Client: The target is an N-acetyltransferase domain-containing protein: MYTYKLQHEQPICVEKIKKLYDSVGWWPERKEVDIQKMLKNSIAIGVWEENELIGFARVVTDGVFRAYIEDVVVHESVRNKGIGEKMLTLLLQEVSHIDIVSLFCGEKLIKFYGEQQFKATKQIVMHRNQIVKE

The starting design is a 69-residue minibinder: QRPPFLSEEQWQRFEELAEKDFKALGKYMAELLKDLDARGPSPAERRNFERMLRFKQEETGAGQLAVDQ

In silico complex, binder last:
């Protein structure tokens, strides 16, 4: 049985997030202190099977004008059960008051996110390469 | 761009795994971090290495979707 909980309803500990990231090879360099800060500045949802975190997604937002969906992951052992779709549906309800909700994805994901009413645009994503001096 | 502390061979391996197998890339990145720390990097060098890893993961689609596909 899978339970869907926002992080304010059921806290999501850093160790469980790192375990889920490791299962998909994401973000091995992120330190615990930074993940804690990430969680404090995100709206996040966890999907639980008993005490195991098997799904996670988060939103970065100003609470009014813009929200960005990030880190959508379901553990590989429980995929193809509609968990990702339901997790996203519930997360999007939490940001229904925000003017624009966006995400970045490759072309193969256009259909998946299109089911949640996202549409590709002609805008180009530009990332700045940040460098620490000294 | 090839970051400091990586050989040309390590960089080519990184790019190969990024295209092919994210789980293997994640494990390889963890190994690269251990190797970097063993060399005694400055705080700035370590932060730049971490930022390079995050930048490259972003370019390859990390964090976009790992669900029912």
């Amino acid at each position: 049985m899978y339970t869907y909980k926002l992080q304010h309803e059921q806290p999501i500990c850093v160790e469980k997030i790192k375990k889920l990231y490791d299962s998909v090879g994401w973000w091995p360099e992120r330190k615990e202190v930074d993940i804690q800060k990430m969680l404090k500045n995100s709206i996040a949802i966890g999907v639980w099977e008993e005490n195991e975190l098997i799904g996670f997604a988060r939103v970065v937002t100003d609470g009014v004008f813009r929200a960005y969906i990030e880190d959508v992951v379901v553990h590989e052992s429980v995929r193809n059960k509609g968990i990702g779709e339901k997790m996203l549906t519930l997360l999007l309800q939490e940001v229904s008051h925000i003017d624009i909700v966006s995400l970045f994805c490759g072309e193969k994901l256009i259909k998946f996110y299109g089911e949640q009413q996202f549409k590709a645009t002609k805008q180009i994503v530009m990332h700045r390469n940040q460098i620490v001096k000294e | 761009q090839r970051p400091p502390f990586l050989s040309e061979e390590q960089w080519q391996r990184f790019e190969e795994l990024a295209e092919k197998d994210f789980k293997a890339l994640g494990k390889y990145m963890a190994e690269l971090l251990k190797d970097l720390d063993a060399r005694g990097p400055s705080p700035a060098e370590r932060r730049n290495f971490e930022r390079m890893l995050r930048f490259k993961q972003e370019e390859t689609g990390a964090g976009q979707l790992a669900v029912d596909q």

How does it sit on the target?

Consultant: All the structures and outcomes here come from a structural model, so they are plausible predictions that no measurement has confirmed.

The binder's second helix lies against the target stretch from Ser23 to Glu29. Its third helix reaches both target Trp27 and Glu29 and the target's C-terminal loop, from His127 to Val132. The binder then ends in a tail whose backbone hydrogen-bonds to that of target Asp71, Val72 and Val74, while its side chains meet a hydrophobic patch including target Phe104, Leu109, Phe112 and Tyr113.

Client: What happens in the first trial, F22Q?

Consultant: It outperforms the starting design in silico and becomes the current lead. In the binder's second helix, Phe22 rests against target Trp26. Glutamine keeps that contact, touches target Gly25 and hydrogen-bonds to its backbone. An amide probably suits this loop because it can pair with exposed backbone, which a phenyl ring cannot.

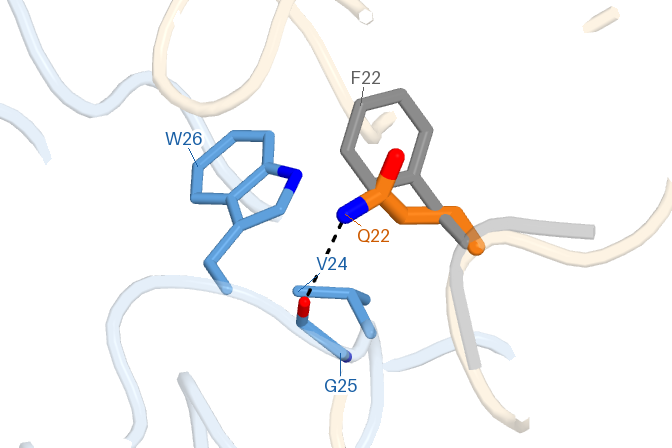
F22Q is shown with the old side chain in gray, the new one in orange, and target Val24, Gly25 and Trp26 in blue. Throughout, dashed lines are the polar contacts of just the one model drawn; a bond that most other predictions lack is treated as absent in the text.

Client: What about G63Q, in the tail?

Consultant: That underperforms the current lead in silico and is dropped. Glutamine touches target Trp26, but the glycine's backbone hydrogen bond to target Asp71 disappears, as does the bond from binder Gln64 to target Tyr113. Glycine may allow a backbone shape that a side chain disturbs.

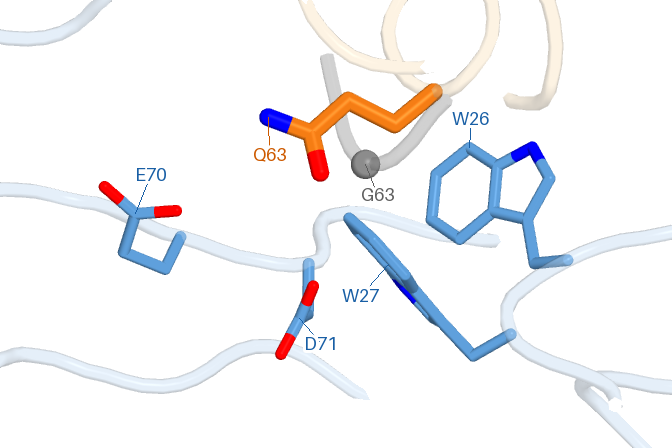
G63Q is shown with target Trp26, Trp27, Glu70 and Asp71.

Client: And E58D, in the third helix?

Consultant: The result is about level, so the binder keeps Glu58. Glutamate only grazes target Trp27 and His127, whereas the shorter aspartate hydrogen-bonds to that histidine. The new bond brings no evident benefit.

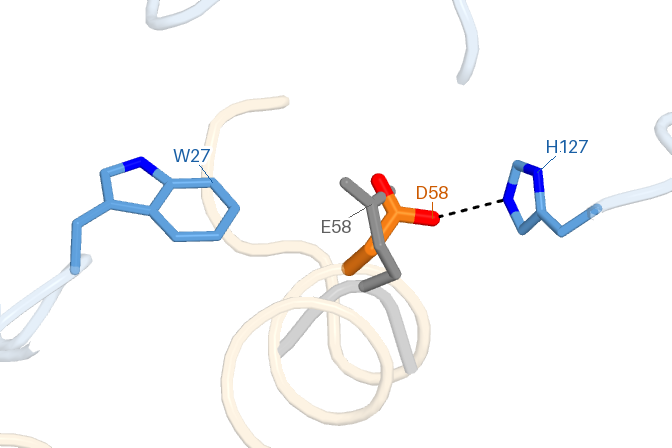
E58D appears beside target Trp27 and His127.

Client: How does N48D fare in the same helix?

Consultant: It roughly ties with the current lead and is not kept. Binder Asn48 lies against target Ile131 and Val132 and hydrogen-bonds to the latter's backbone, while aspartate merely brushes the isoleucine. Binder Phe5 and Met52 gain contact with target Ile131, which may compensate.

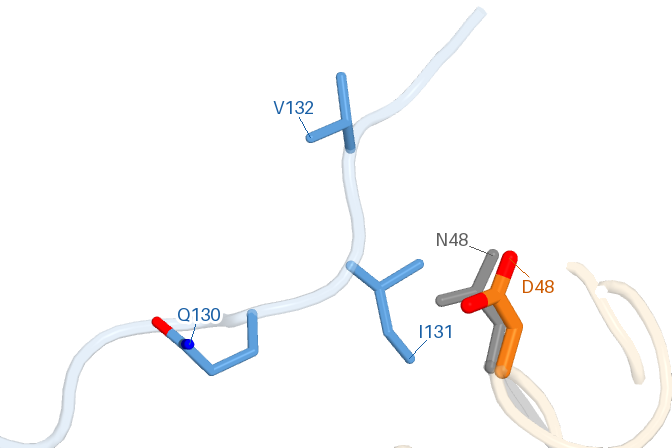
N48D is drawn with target Gln130, Ile131 and Val132.

Client: What comes of K23R/Q64F?

Consultant: The pair underperforms in silico and is set aside. In the current lead, binder Lys23 forms a salt bridge with target Glu76, and binder Gln64 sits against target Phe104 and Cys105, with hydrogen bonds to target Gly106 and Tyr113. The variant cannot be placed reliably, so its contacts are unknown. Losing the glutamine's amide could matter, but neither substitution is isolated.

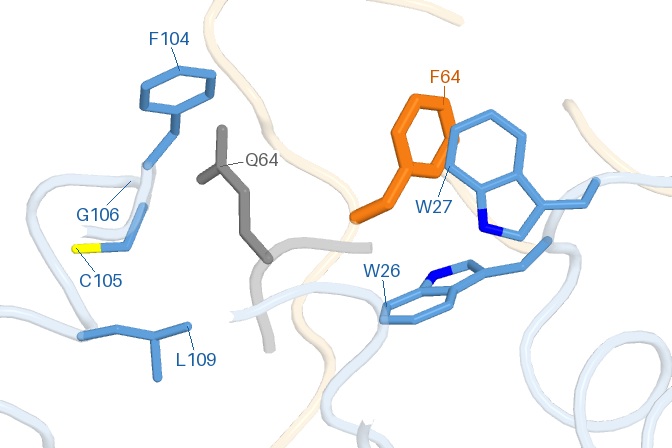
Q64F is shown among target Trp26, Trp27, Phe104, Cys105, Gly106 and Leu109.

Client: What does E45V do?

Consultant: In silico it underperforms by a wide margin, and the current lead stands. Binder Glu45 has no stable contact with the target, and the variant's placement is uncertain, so contacts don't explain this. One possibility is that valine, a branched residue poorly suited to helices, unsettles the third helix.

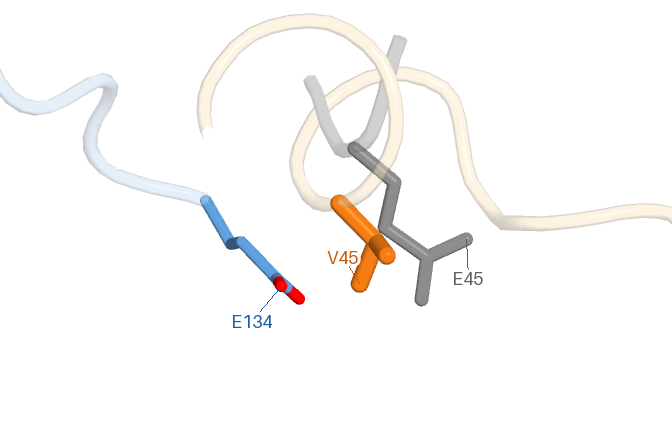
E45V appears with target Glu134.

Client: How about A62R, near the start of the tail?

Consultant: This substitution underperforms in silico and is discarded. Binder Ala62 nestles against target Trp26 and Trp27. Arginine keeps only the latter contact and makes a salt bridge with target Asp71. Meanwhile, binder Gly63 loses its backbone bond to that aspartate, and binder Gln57 its bond to target Trp27. The long side chain seems to gain its charge pair at its neighbors' expense.

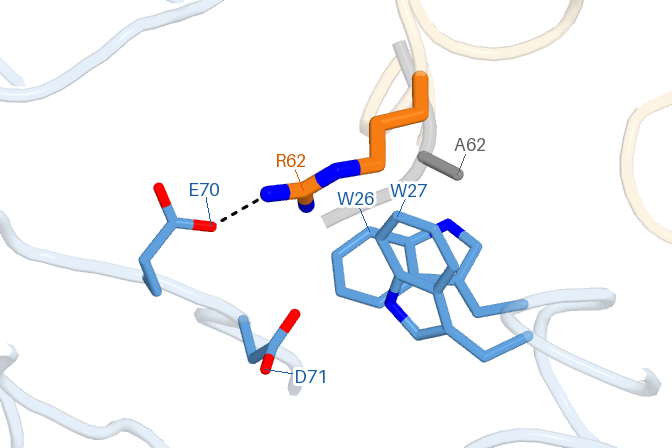
A62R is drawn with target Trp26, Trp27, Glu70 and Asp71.

Client: And the trial with R54F/Q69E?

Consultant: It makes little difference, and neither substitution is retained. In the third helix, phenylalanine preserves the arginine's contact with target Trp27 and gives up its salt bridge with target Glu29. It also rests against target Arg30, where two positive charges had been close. In the tail, binder Glu69 makes a backbone hydrogen bond to target Asn80, which glutamine hardly reached. Gains and losses may cancel.

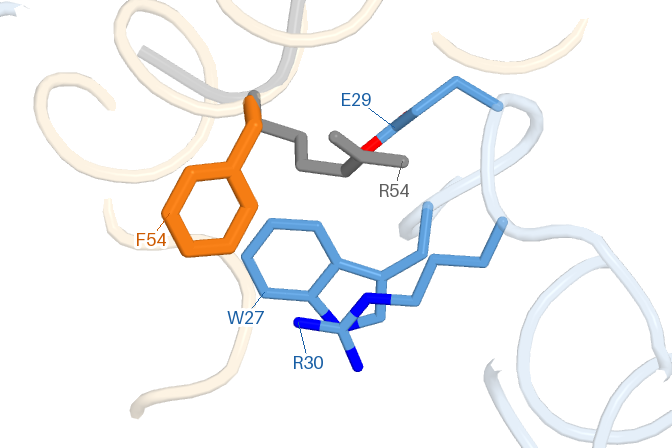
R54F is shown beside target Trp27, Glu29 and Arg30.

Client: Where does A44E come out?

Consultant: About even with the current lead, which stays. Binder Ala44, early in the third helix, touches target Val132 and Glu134. Glutamate only skims the latter, perhaps because their charges repel. The salt bridge from binder Arg54 to target Glu29 also goes, again without apparent cost.

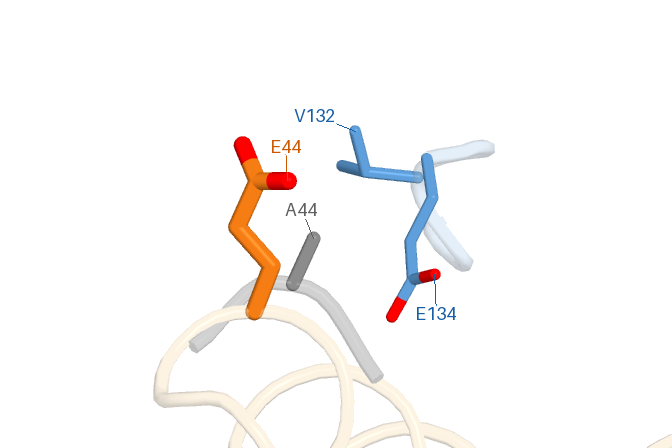
A44E appears with target Val132 and Glu134.

Client: What about L33A, in the second helix?

Consultant: Alanine underperforms leucine in silico, so leucine stays. Binder Leu33 leans on target Glu29, and alanine makes no lasting contact. The salt bridge between binder Glu50 and target Lys31 is lost too, suggesting that leucine's bulk helps position both helices against this loop.

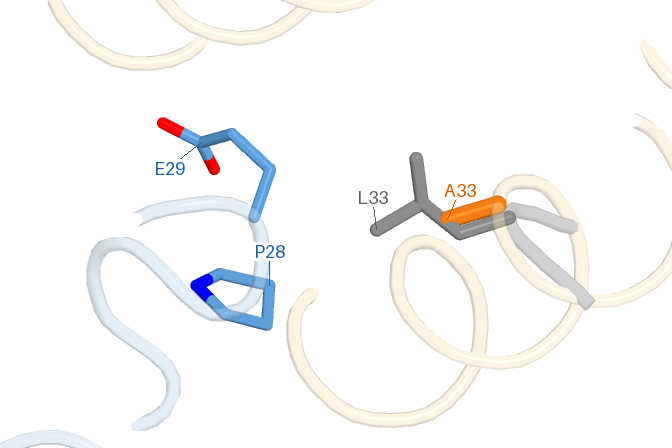
L33A is drawn with target Pro28 and Glu29.

Client: And M29K, a helical turn away?

Consultant: It underperforms in silico and is not adopted. Like the methionine, lysine touches target Pro28, and it adds a salt bridge with target Glu29. However, binder Glu50 loses its bridge to target Lys31, and binder Asn48 its contact with target Ile131. An uncharged side chain may fit better beside the proline ring.

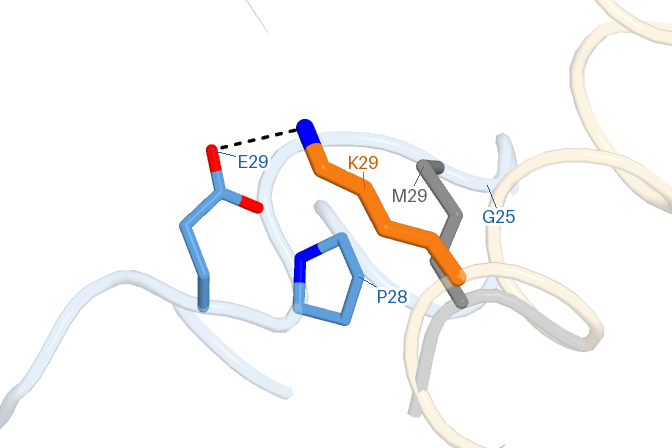
M29K is shown with target Gly25, Pro28 and Glu29.

Client: How does R47L turn out?

Consultant: It outperforms the current lead in silico and takes its place, carrying F22Q along. Both arginine and leucine reach from the third helix to target Val132. The only addition is that binder Glu45 nears the like-charged target Glu134, so the contacts offer no clear explanation. Leucine may simply be a better partner for a nonpolar valine.

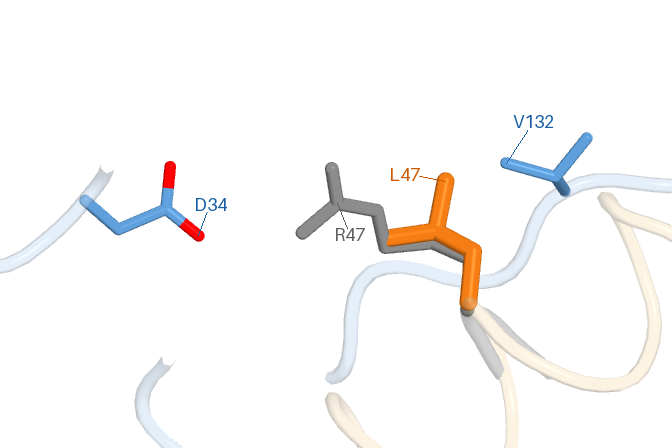
R47L appears with target Asp34 and Val132.

Client: What is the effect of A62V?

Consultant: Essentially none, so alanine remains. Valine touches the same target Trp26 and Trp27, and binder Lys23 picks up contact with target Val24. Taken with A62R, this suggests room for a small nonpolar side chain but not a long charged one.

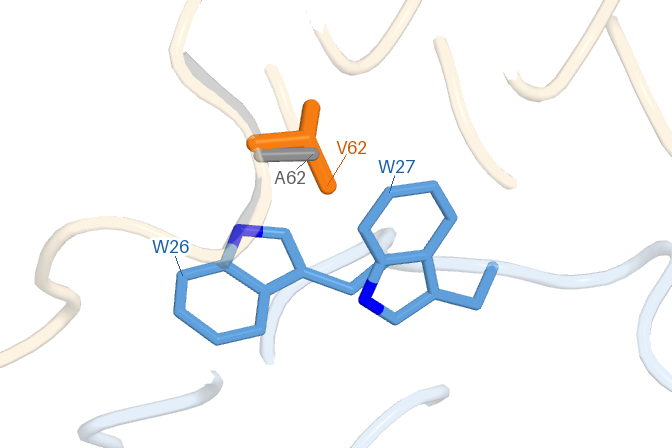
A62V is drawn beside target Trp26 and Trp27.

Client: And L33T?

Consultant: That one underperforms heavily in silico and is dropped. As with alanine, the contact with target Glu29 and the bridge from binder Glu50 to target Lys31 vanish. This time binder Gln57 also comes away from target Trp27. Threonine is both short and less comfortable in a helix, which may account for the larger setback.

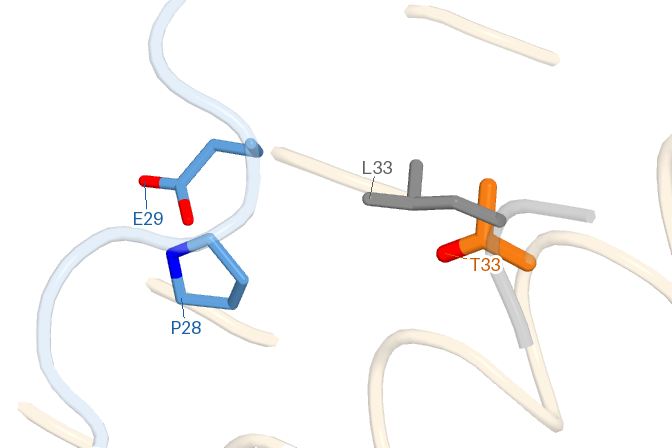
L33T is shown with target Pro28 and Glu29.

Client: What happens with Q57N, in the third helix?

Consultant: The design underperforms in silico, so glutamine is kept. Binder Gln57 lies against target Trp27 and hydrogen-bonds both to its backbone and to target Glu29. Asparagine holds none of these contacts. It carries the same amide on a chain one carbon shorter, so reach appears to matter.

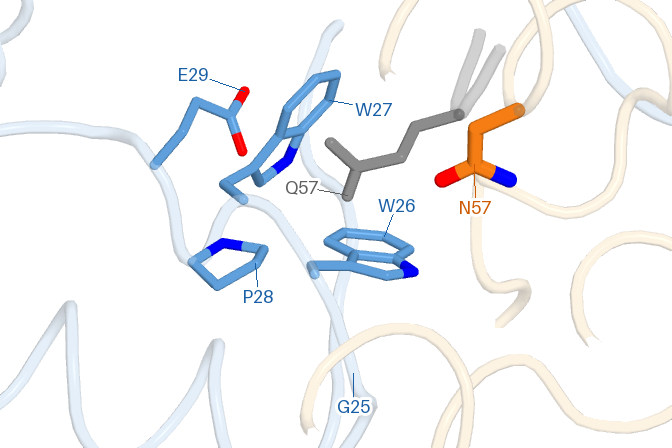
Q57N appears with target Gly25, Trp26, Trp27, Pro28 and Glu29.

Client: How about R51N?

Consultant: Here asparagine outperforms arginine in silico and joins the current lead. Both touch target Gln130, but asparagine also hydrogen-bonds to its backbone. Binder Arg54 loses contact with target Trp27 along the way. As with F22Q, a neutral amide pairing with loop backbone is a plausible source of the gain.

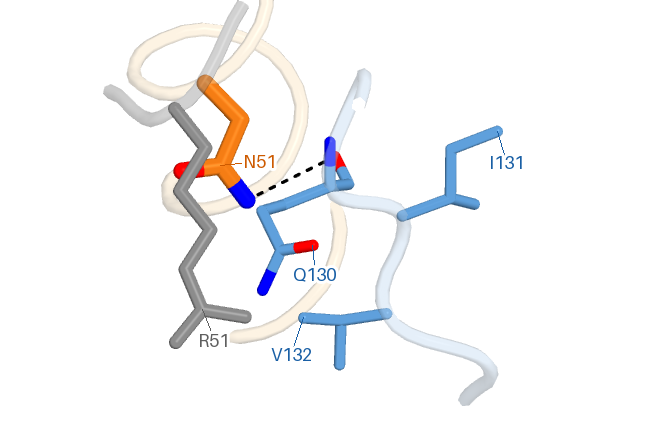
R51N is drawn with target Gln130, Ile131 and Val132.

Client: What does E45K/L65A give?

Consultant: Together they outperform the current lead in silico, and both are carried forward. Binder Lys45, like the glutamate, only grazes target Glu134, though their charges are now complementary. Unlike valine, lysine also suits a helix. In the tail, Ala65 keeps the leucine's contacts with target Leu109, Phe112 and Tyr113 but loses target Val72, while binder Val67 leaves target Val74 and Gly84. Either substitution, or both, could be responsible.

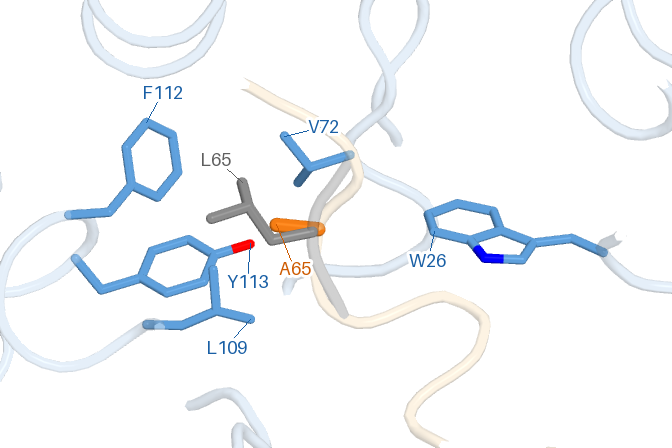
L65A is shown among target Trp26, Val72, Leu109, Phe112 and Tyr113.

Client: And V67E, farther along the tail?

Consultant: It underperforms in silico and is left out. Valine rests on target Phe112, whereas glutamate shifts to target Leu109, and neighboring binder Asp68 loses its contact and hydrogen bond with target Asn80. A charge is probably unwelcome on this hydrophobic surface.

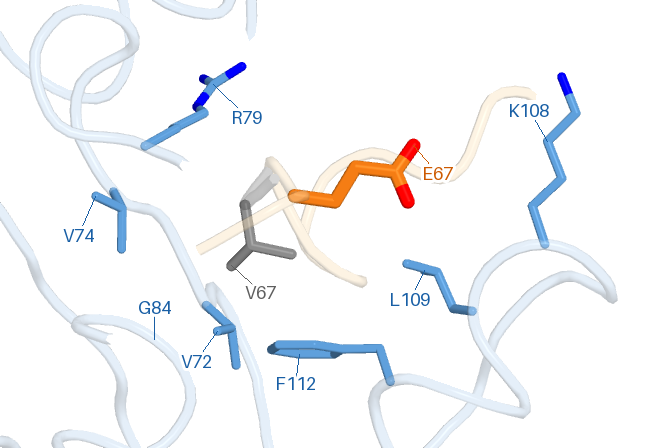
V67E appears with target residues including Val72, Val74, Leu109 and Phe112.

Client: How does K23L do?

Consultant: It roughly matches the current lead, so lysine stays. Binder Lys23 touches target Ser23 and pairs with target Glu76, and leucine exchanges both for contact with target Val24. Nonpolar packing can apparently stand in for this salt bridge.

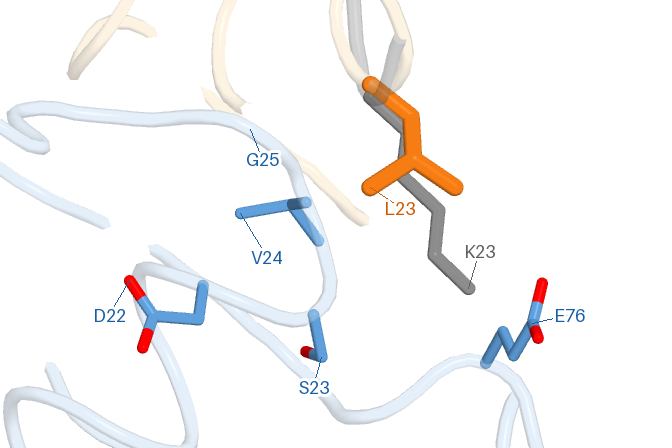
K23L is drawn with target Asp22, Ser23, Val24, Gly25 and Glu76.

Client: Which design is best overall?

Consultant: The one carrying F22Q/E45K/R47L/R51N/L65A, which far outperforms the start in silico and has a confidently predicted interface. Its sequence is: QRPPFLSEEQWQRFEELAEKDQKALGKYMAELLKDLDARGPSPAKRLNFENMLRFKQEETGAGQAAVDQ

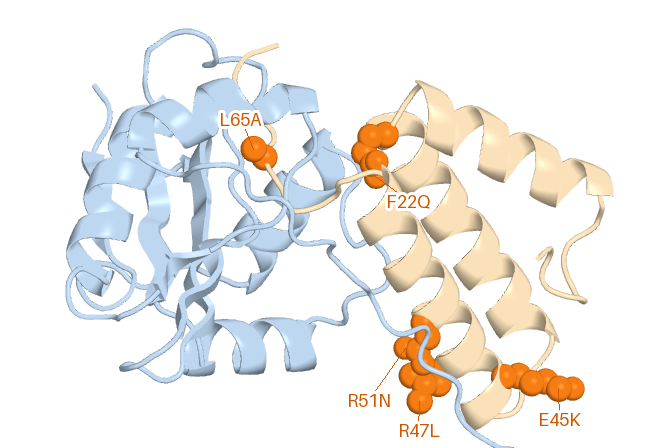
The whole final complex shows the target in pale blue, the binder in pale orange, and side chains that differ from the start as orange spheres.

Client: So what does this target want from a binder?

Consultant: The predictions favor neutral amides that reach the backbone of the target's loops: binder Gln22 to target Gly25, binder Asn51 to target Gln130, and binder Gln57, at its full length, to target Trp27. They also favor sizeable nonpolar side chains on the helices, with binder Met29, Leu33 and Leu47 against target Pro28, Glu29 and Val132 respectively.

In the binder's tail, they favor a small nonpolar residue at 62, glycine at 63 and valine over glutamate at 67. Binder Gln64 and Ala66 supply hydrogen bonds too, though neither is varied alone. Binder Lys45 and Ala65 are supported only as a pair, while binder positions 23, 44, 48, 54, 58 and 69 show some tolerance.

The predictions argue against shortening binder residues 33 or 57, putting valine at 45 or threonine at 33, and introducing lysine at 29, arginine at 62 or glutamate at 67. In these models, a new salt bridge is a poor trade when neighboring contacts are lost with it.